# Editing a nanobody against a TetR-family regulator, one round at a time

The target is a TetR-family regulatory protein from an unclassified Lachnospiraceae bacterium.

Target sequence: MEKTNLDLRVRRTLRNIREAFYELIMEEDFHQISITELTKRADINRKTFYLHYNSLDDLVDEIEHEMAEKLMAEFEKDTSGNLDVSGCIRIFYNFLDSGSEVEQKLLCDPEYTFFYDKLTNDILSSPFFTAFYEATECPRTVRAFCVAVTAIFRAWIRDNRPVPIEQLIGYADQLITNGYNAVKKGD

Starting nanobody, numbered sequentially from its first residue: QVQLVESGGGVVQAGGSLRLSCAASGSLITILYAAWYRQAPGNVRRLVAAITRARSLTNYEDSVRGRFTISRDNAENTVSLQMNSLKPEDTAIYYCNVEARRFGTVSFEDSWGQGTQVTVSS

Computed backbone of the complex, before any changes:
């Protein structure tokens, strides 16, 4: 068996798994998606799926980690070393708004709160954000407040984008920055 | 469209080492599968090494197994090929190839680098 043919089969498998999963997410509730259904749609057998993923949850975790990595890379591209709260909100909301239909379903649909909570937890548990709330008198409350900022975006999507995103970013920035300054420890 | 920048090629004596690097442009690109190919003069392009994102599964051409190591760095969106114990037979143009996806689309992109020359002198 030629190595080149085996290599092309692996590429096709990885593509087919991802495409099939995204199609199924758009067609049915997540809890109804099975490995049997996914592998039938991807035109692979179950053994082939298990070469690459331990479970459906493992595939979901990979997708979440991909999004977290990209978002953290966007935060890190602001190399001034002075990325403030306003900049973080702007980066986060623009990232979410740029998602494809299936990506926005994963990020904003109430059925996928488990996905969004995992993504949010991964981002807010980073050293950058940990330092942000540890600079206050009430770190756990500030972290919870940052979680609430993400809910503002989801409500905006649900309400069919009632204002331009720049205005949403401005409102979110004012809400969290003024609250943060009220509980930030002294200089 | 994903653009790839290869680096690390050059001239080295037999028994030496080189490290090739391939960086994917764009902050929203995820590499699902990456490979290094090589093409010696007068020959077809052949697979050298490949790596998956899931489980970091690797595959190597028999002639480089144990000497070359493919690896990836998700934070830098790069794929590397560490080449040790180089032989004159390893002389070729090395090409990075990725199967990638951009956040905001559902499409995959098969992208190739421009190639970097590796020359191993006797």

Everything said here about structure and binding is computed, not measured.

## Round 1: L57->A

Variant L57->A -> predicted affinity loss. The binder's L57, in CDR2, only grazes L51 and H52 of the target, and A57 has no steady contact at all. Small gains appear elsewhere, including a hydrogen bond from R55 to the backbone of H52, but they don't make up the difference. The likely cost is some greasy surface, though so light a contact explains the result only in part. The parent sequence stays as it was.

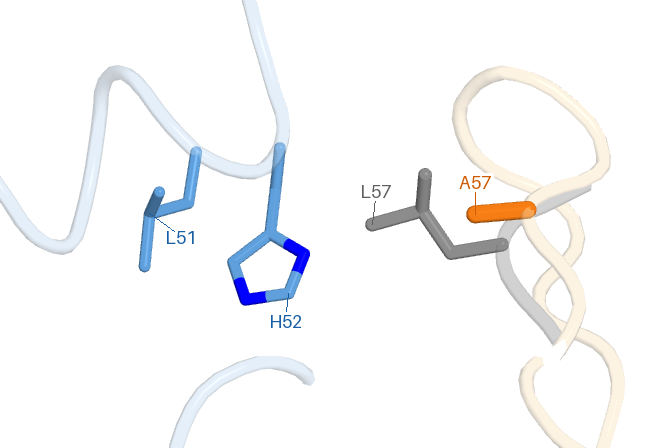
Close-up of L57->A near target residues L51 and H52, with the old side chain in gray, the new one in orange and the target in blue. In every panel, a dashed line is a polar contact in that particular model; the text counts only contacts that most of the models share.

## Round 2: T30->V

In comparison to the parent sequence, the binder carrying T30->V shows no change in predicted affinity for the target. T30 sits in CDR1 and rests against the target's E66. V30 does the same, and the backbone of the binder's L47 picks up a hydrogen bond to T4. Valine is close to threonine in size, and the lost hydroxyl had no hydrogen bond to the target, which probably explains the tie. The parent sequence is kept.

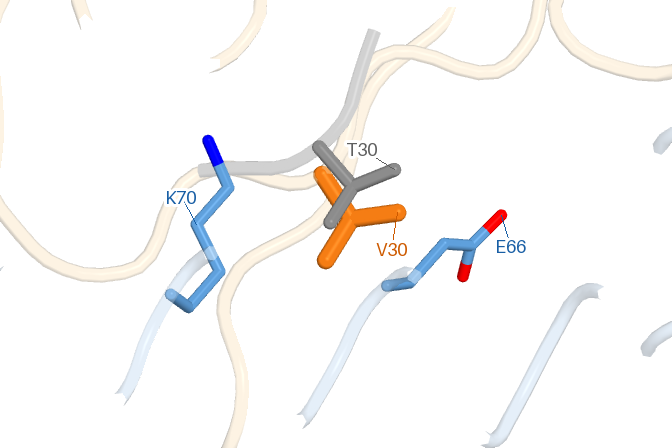
Close-up of T30->V beside target residues E66 and K70.

## Round 3: G104->R

If I had to sum up the prediction for G104->R in a word, it'd be worse, and by a wide margin. G104 is in CDR3, where its backbone hydrogen-bonds to the target's E103. With R104 the model can't settle on a reliable placement, so there are no new contacts to read. Glycine has no side chain, and a long, charged one may simply not fit here. The parent sequence carries on unchanged.

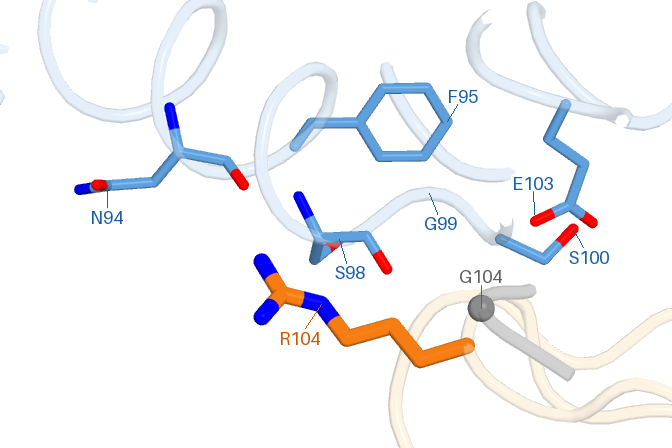
Close-up of G104->R, laid onto the earlier design's pose, near target residues N94, F95, S98, G99, S100 and E103.

## Round 4: T30->R with G104->S

On the matter of T30->R with G104->S, predicted binding suffers badly. In the parent sequence, T30 packs against E66 and the backbone of G104 bonds to E103. Neither new residue can be placed with confidence. An arginine near E66 sounds attractive on charge alone, so the serine at 104 may be the problem, but the pair was never split and the blame can't be assigned. Neither substitution is carried forward.

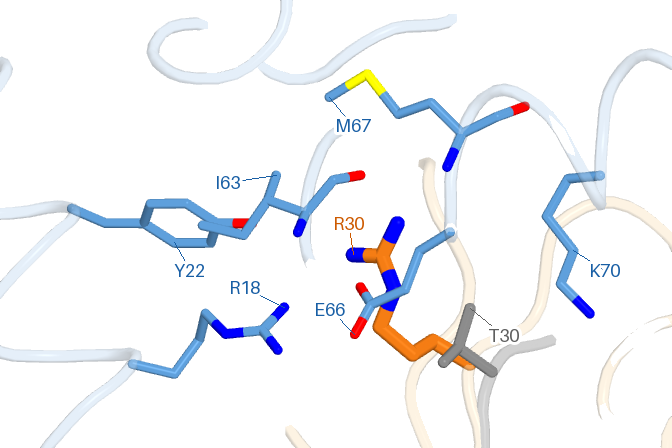
Close-up of T30->R, laid onto the earlier design's pose, near target residues R18, Y22, I63, E66, M67 and K70.

## Round 5: F103->L with F108->W

Given F103->L with F108->W, the model would expect binding that is greatly diminished. Both residues are in CDR3. F103 packs among the target's M67, F95, G99, E103 and L107, while F108 lies against R15, R18 and E19. The variant has no dependable pose, so its contacts can't be compared. Leucine gives up an aromatic ring and tryptophan adds bulk; either could be at fault. The parent sequence stays.

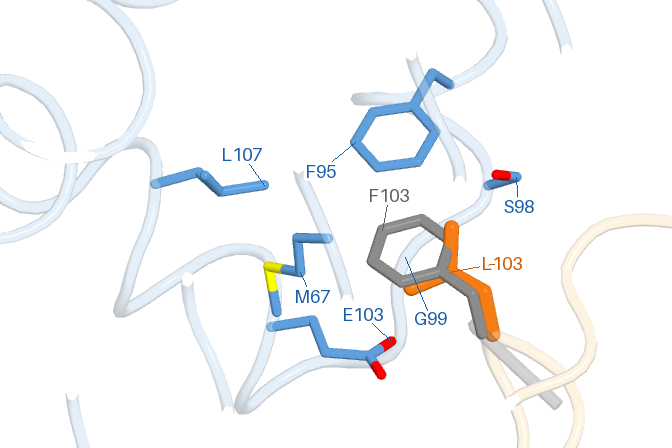
Close-up of F103->L near target residues M67, F95, S98, G99, E103 and L107.

## Round 6: R53->H with D110->L

R53->H with D110->L in the binder is expected to lower affinity for the target. In CDR2, R53 forms salt bridges with the target's E66 and E69; H53 still packs on E62 and E66 but manages only a hydrogen bond to E66. In CDR3, D110 pairs with the target's R11, and L110 hardly meets it. R55 also loses its hydrogen bonds to the backbone of Y50 and L51. Weaker charge pairing at both sites is the probable cause, in shares that can't be separated. Both changes are dropped.

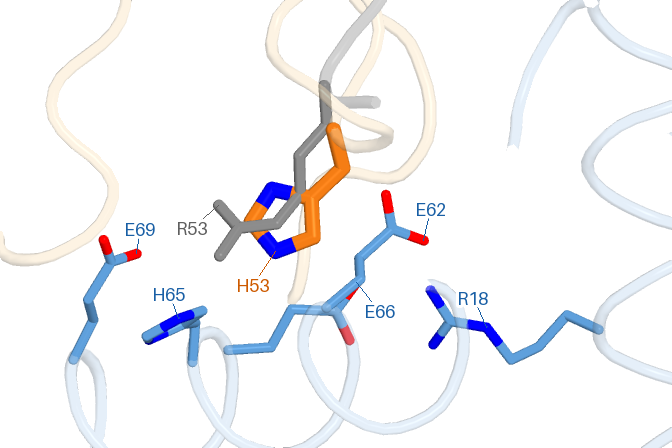
Close-up of R53->H near target residues R18, E62, H65, E66 and E69.

## Round 7: G104->H

Variant G104->H -> predicted affinity loss, and a large one. This is the CDR3 glycine whose backbone bonds to the target's E103. Once again the model finds no trustworthy pose. Histidine is smaller than arginine but still adds a bulky side chain where there was none, so crowding remains a reasonable guess. The parent sequence is retained.

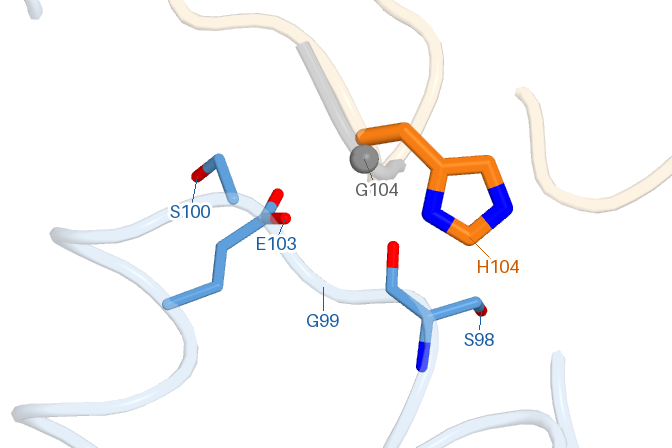
Close-up of G104->H near target residues S98, G99, S100 and E103.

## Round 8: Y33->W

In comparison to the parent sequence, the binder carrying Y33->W shows a large loss of predicted affinity for the target. Y33, in CDR1, hydrogen-bonds to the target's D7 and packs on D7, V10, R11 and L14. W33 can't be placed reliably. Tryptophan is aromatic too, but it is bulkier and lacks tyrosine's hydroxyl, and either difference could matter in so busy a spot. Y33 stays.

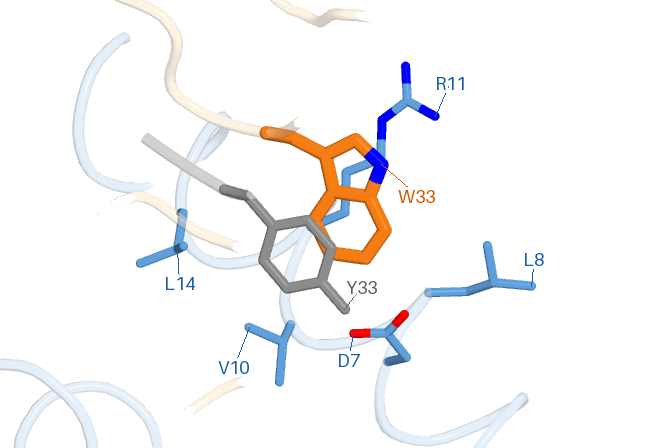
Close-up of Y33->W near target residues D7, L8, V10, R11 and L14.

## Round 9: T52->P with R53->G

If I had to sum up the prediction for T52->P with R53->G in a word, it'd be neutral. That is surprising. In CDR2, T52's packing on the target's L14 shrinks to a light touch, and G53 has none of R53's salt bridges to E66 and E69. R55 also loses its bonds to the backbone of Y50 and L51. In return, the binder's L32 packs on L14 and R15, and the backbone of L47 bonds to T4. Those gains may offset the losses, but the contacts don't settle it. The parent sequence remains.

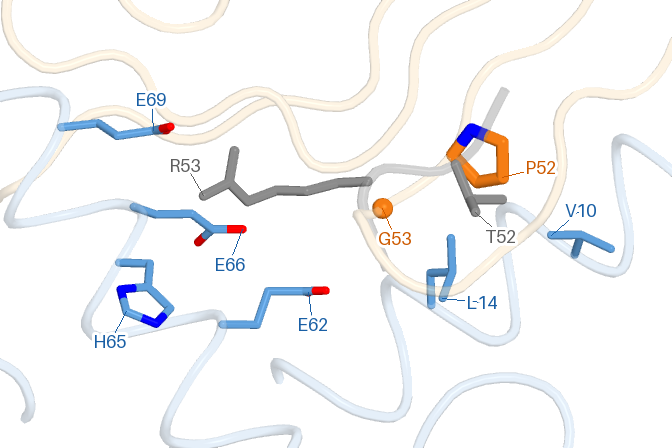
Close-up of T52->P and R53->G near target residues V10, L14, E62, H65, E66 and E69.

## Round 10: S107->R

On the matter of S107->R, predicted binding improves. S107, in CDR3, has no steady contact with the target, whereas R107 reaches the edge of E19. The backbone of neighboring F108 gains a hydrogen bond to E19, and L32 now packs on R18. A positive side chain near a negative one is a plausible source of the gain, though the direct contact is still slight. S107->R joins the parent sequence.

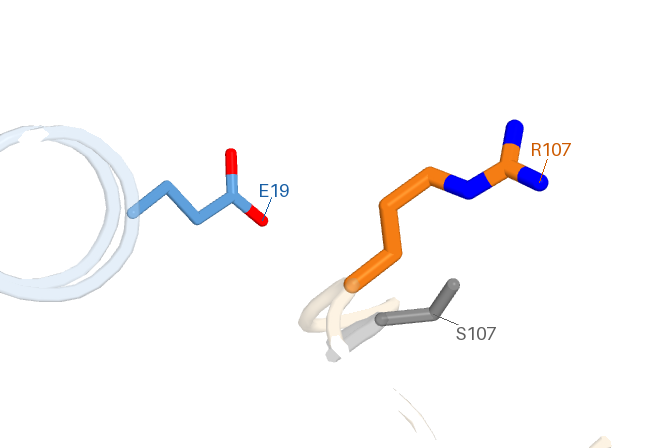
Close-up of S107->R beside target residue E19.

## Round 11: T30->N with R53->K

Given T30->N with R53->K, the model would expect binding that is diminished. In CDR1, N30 keeps the packing on the target's E66 and adds a hydrogen bond to it. In CDR2, K53 still packs on E62 and E66 but loses the salt bridges to E66 and E69. Lysine has arginine's charge, so charge alone doesn't seem to be enough here; the lost pairing is the likelier cost, although the two changes came together. The parent sequence is unchanged.

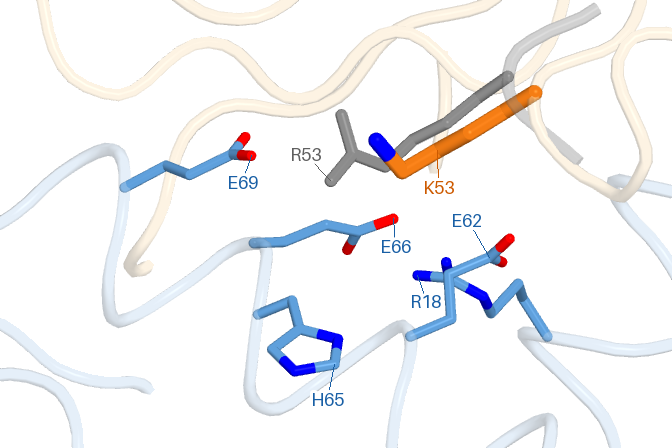
Close-up of R53->K near target residues R18, E62, H65, E66 and E69.

## Round 12: L32->V

L32->V in the binder is expected to leave affinity for the target intact. L32, in CDR1, packs on the target's R18, while the shorter V32 only brushes L14 and E66. L28 also lets go of K70. Against that, S27 gains a hydrogen bond to K77 and R101 a salt bridge with E66. These shifts may roughly cancel. A tie doesn't replace the parent sequence, so L32 stays.

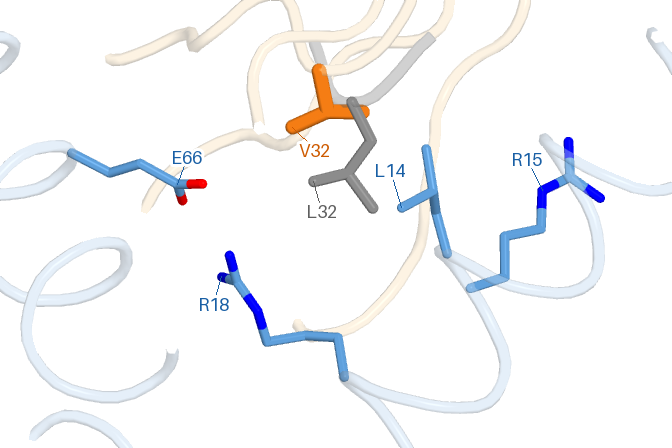
Close-up of L32->V near target residues L14, R15, R18 and E66.

## Round 13: F103->W

Variant F103->W -> predicted affinity gain. At this CDR3 position, F103 packs on the target's M67, F95, G99 and E103. W103 keeps all of those, adds S98 and L107, and hydrogen-bonds to S98 and to the backbone of F95. R101 gives up its packing on Y22. A larger aromatic side chain that can also hydrogen-bond seems to suit this mostly greasy site with polar edges. F103->W enters the parent sequence.

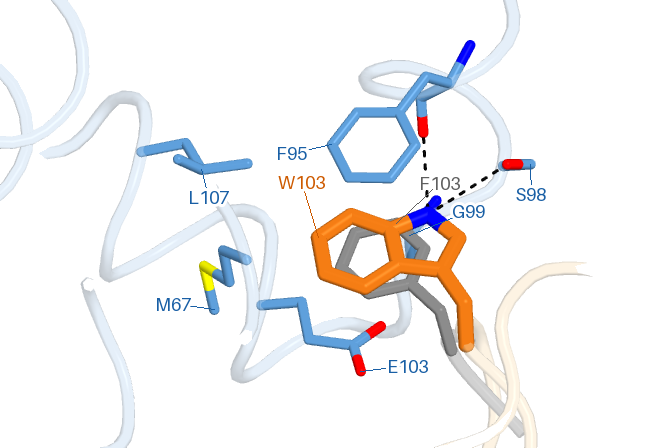
Close-up of F103->W near target residues M67, F95, S98, G99, E103 and L107.

## Round 14: A54->P with D110->E

In comparison to the parent sequence, the binder carrying A54->P with D110->E shows a gain in predicted affinity for the target. In CDR2, A54 packs on the target's Y53, and P54 extends that to L14 and H52. In CDR3, E110 keeps the salt bridge that D110 made with R11. The wider nonpolar contact at 54 is the more visible change, but this round can't divide the credit. Both substitutions are carried forward.

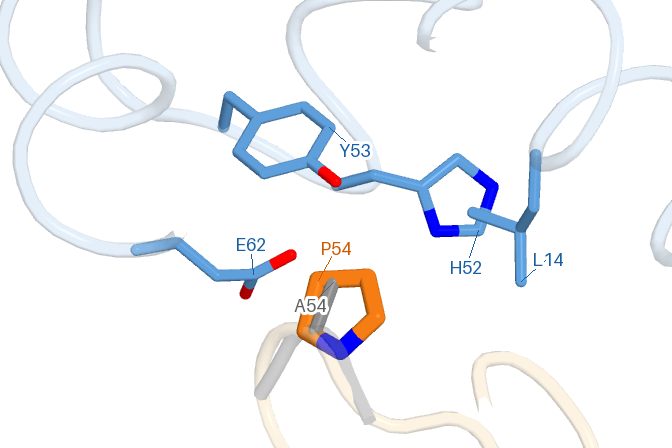
Close-up of A54->P near target residues L14, H52, Y53 and E62.

## Round 15: P54->N

If I had to sum up the prediction for P54->N in a word, it'd be worse. N54 hydrogen-bonds to the backbone of the target's H52 and packs on Y53 and E62, but the packing on L14 is gone. Swapping a nonpolar side chain for a polar one beside a leucine probably costs more than the new bond returns. The parent sequence keeps P54.

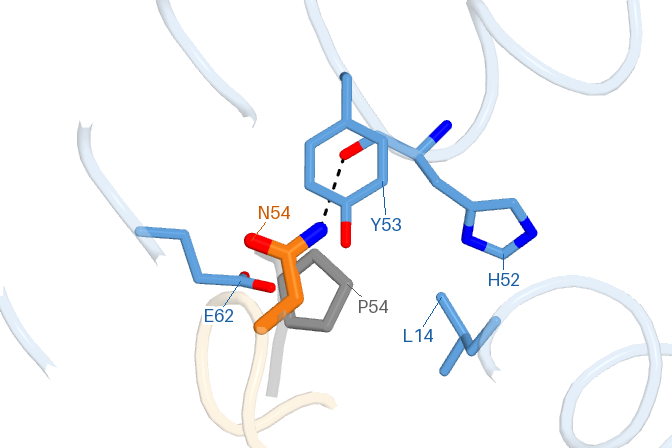
Close-up of P54->N near target residues L14, H52, Y53 and E62.

## Round 16: R53->D

On the matter of R53->D, predicted binding suffers heavily. R53 has salt bridges with the target's E66 and E69 and packs on E62 and E66. D53 has none of this and puts a negative charge close to E66. Y33 also loses its packing on V10 and L14. Repulsion between like charges is the natural reading. R53 remains in the parent sequence.

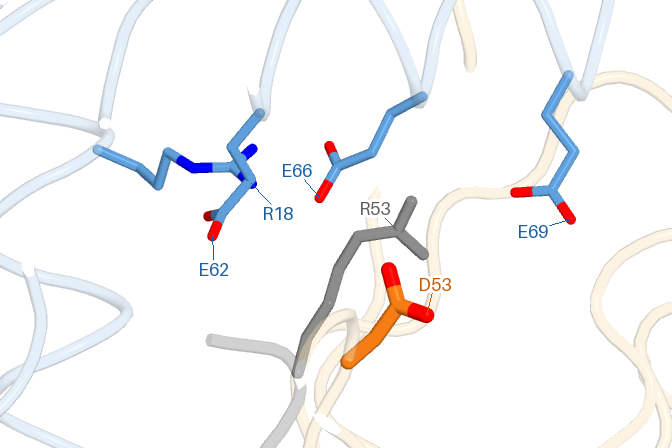
Close-up of R53->D near target residues R18, E62, E66 and E69.

## Round 17: L32->M with R53->I

Given L32->M with R53->I, the model would expect binding that is greatly diminished. In CDR1, M32 still packs on the target's L14 and trades R18 for R15. In CDR2, I53 has no steady contact, so the salt bridges to E66 and E69 vanish. R55 gains salt bridges with D58 and E62, yet Y33 and P54 both lose L14. An uncharged side chain among acidic residues is the likelier culprit, though the pair wasn't separated. Neither change is kept.

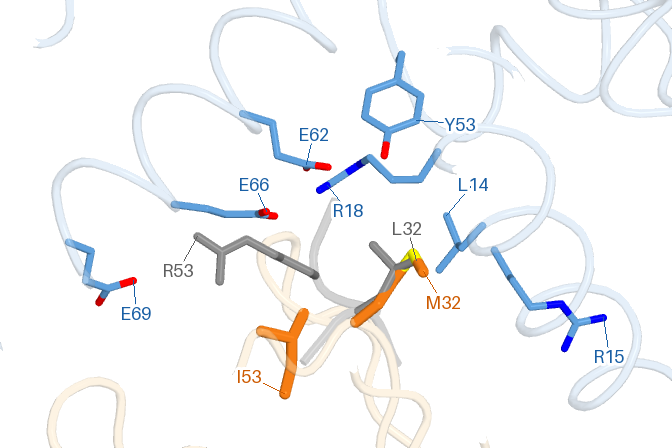
Close-up of L32->M and R53->I near target residues L14, R15, R18, Y53, E62, E66 and E69.

## The final design

The best design overall is the parent sequence left by round 14, carrying S107->R, F103->W, A54->P and D110->E. Its predicted affinity is far better than the starting nanobody's.

Final nanobody: QVQLVESGGGVVQAGGSLRLSCAASGSLITILYAAWYRQAPGNVRRLVAAITRPRSLTNYEDSVRGRFTISRDNAENTVSLQMNSLKPEDTAIYYCNVEARRWGTVRFEESWGQGTQVTVSS

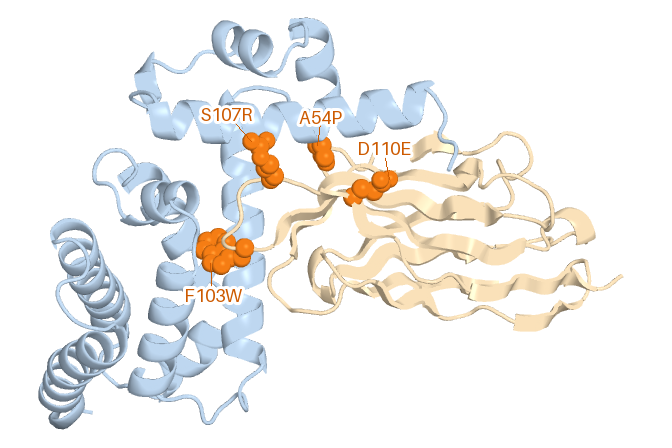
The whole final complex, with the target in pale blue, the binder in pale orange and the side chains that differ from the start as orange spheres.

## What this target wants from a binder

The predictions favor a large aromatic side chain at 103, set among the target's M67, F95 and L107. Tryptophan does better than phenylalanine there, and its hydrogen bonds to S98 and the backbone of F95 may be part of the reason. Next door, they favor leaving G104 alone: arginine and histidine each fail badly by themselves, and serine fails in company with T30->R.

At 33, tyrosine is the choice to keep, bonded to D7 and packed along V10, R11 and L14; tryptophan is no substitute.

Position 53 faces the acidic E62, E66 and E69, and arginine is the safest choice. Aspartate is clearly unfavorable, while histidine, lysine and isoleucine appear only in losing pairs. The tie with glycine, alongside T52->P, warns that the arginine's contacts aren't the whole story.

Position 54 favors a compact nonpolar residue against L14, H52 and Y53, with proline predicted to beat asparagine. Arginine at 107 suits the target's E19, and its salt bridge there is clear in the final model. An acid at 110 pairs with R11; aspartate and glutamate both do this, and leucine there was tested only alongside R53->H.

Positions 30 and 32 look more forgiving, since valine is tolerated at each. At 57, leucine is favored over alanine, for reasons the contacts only partly show.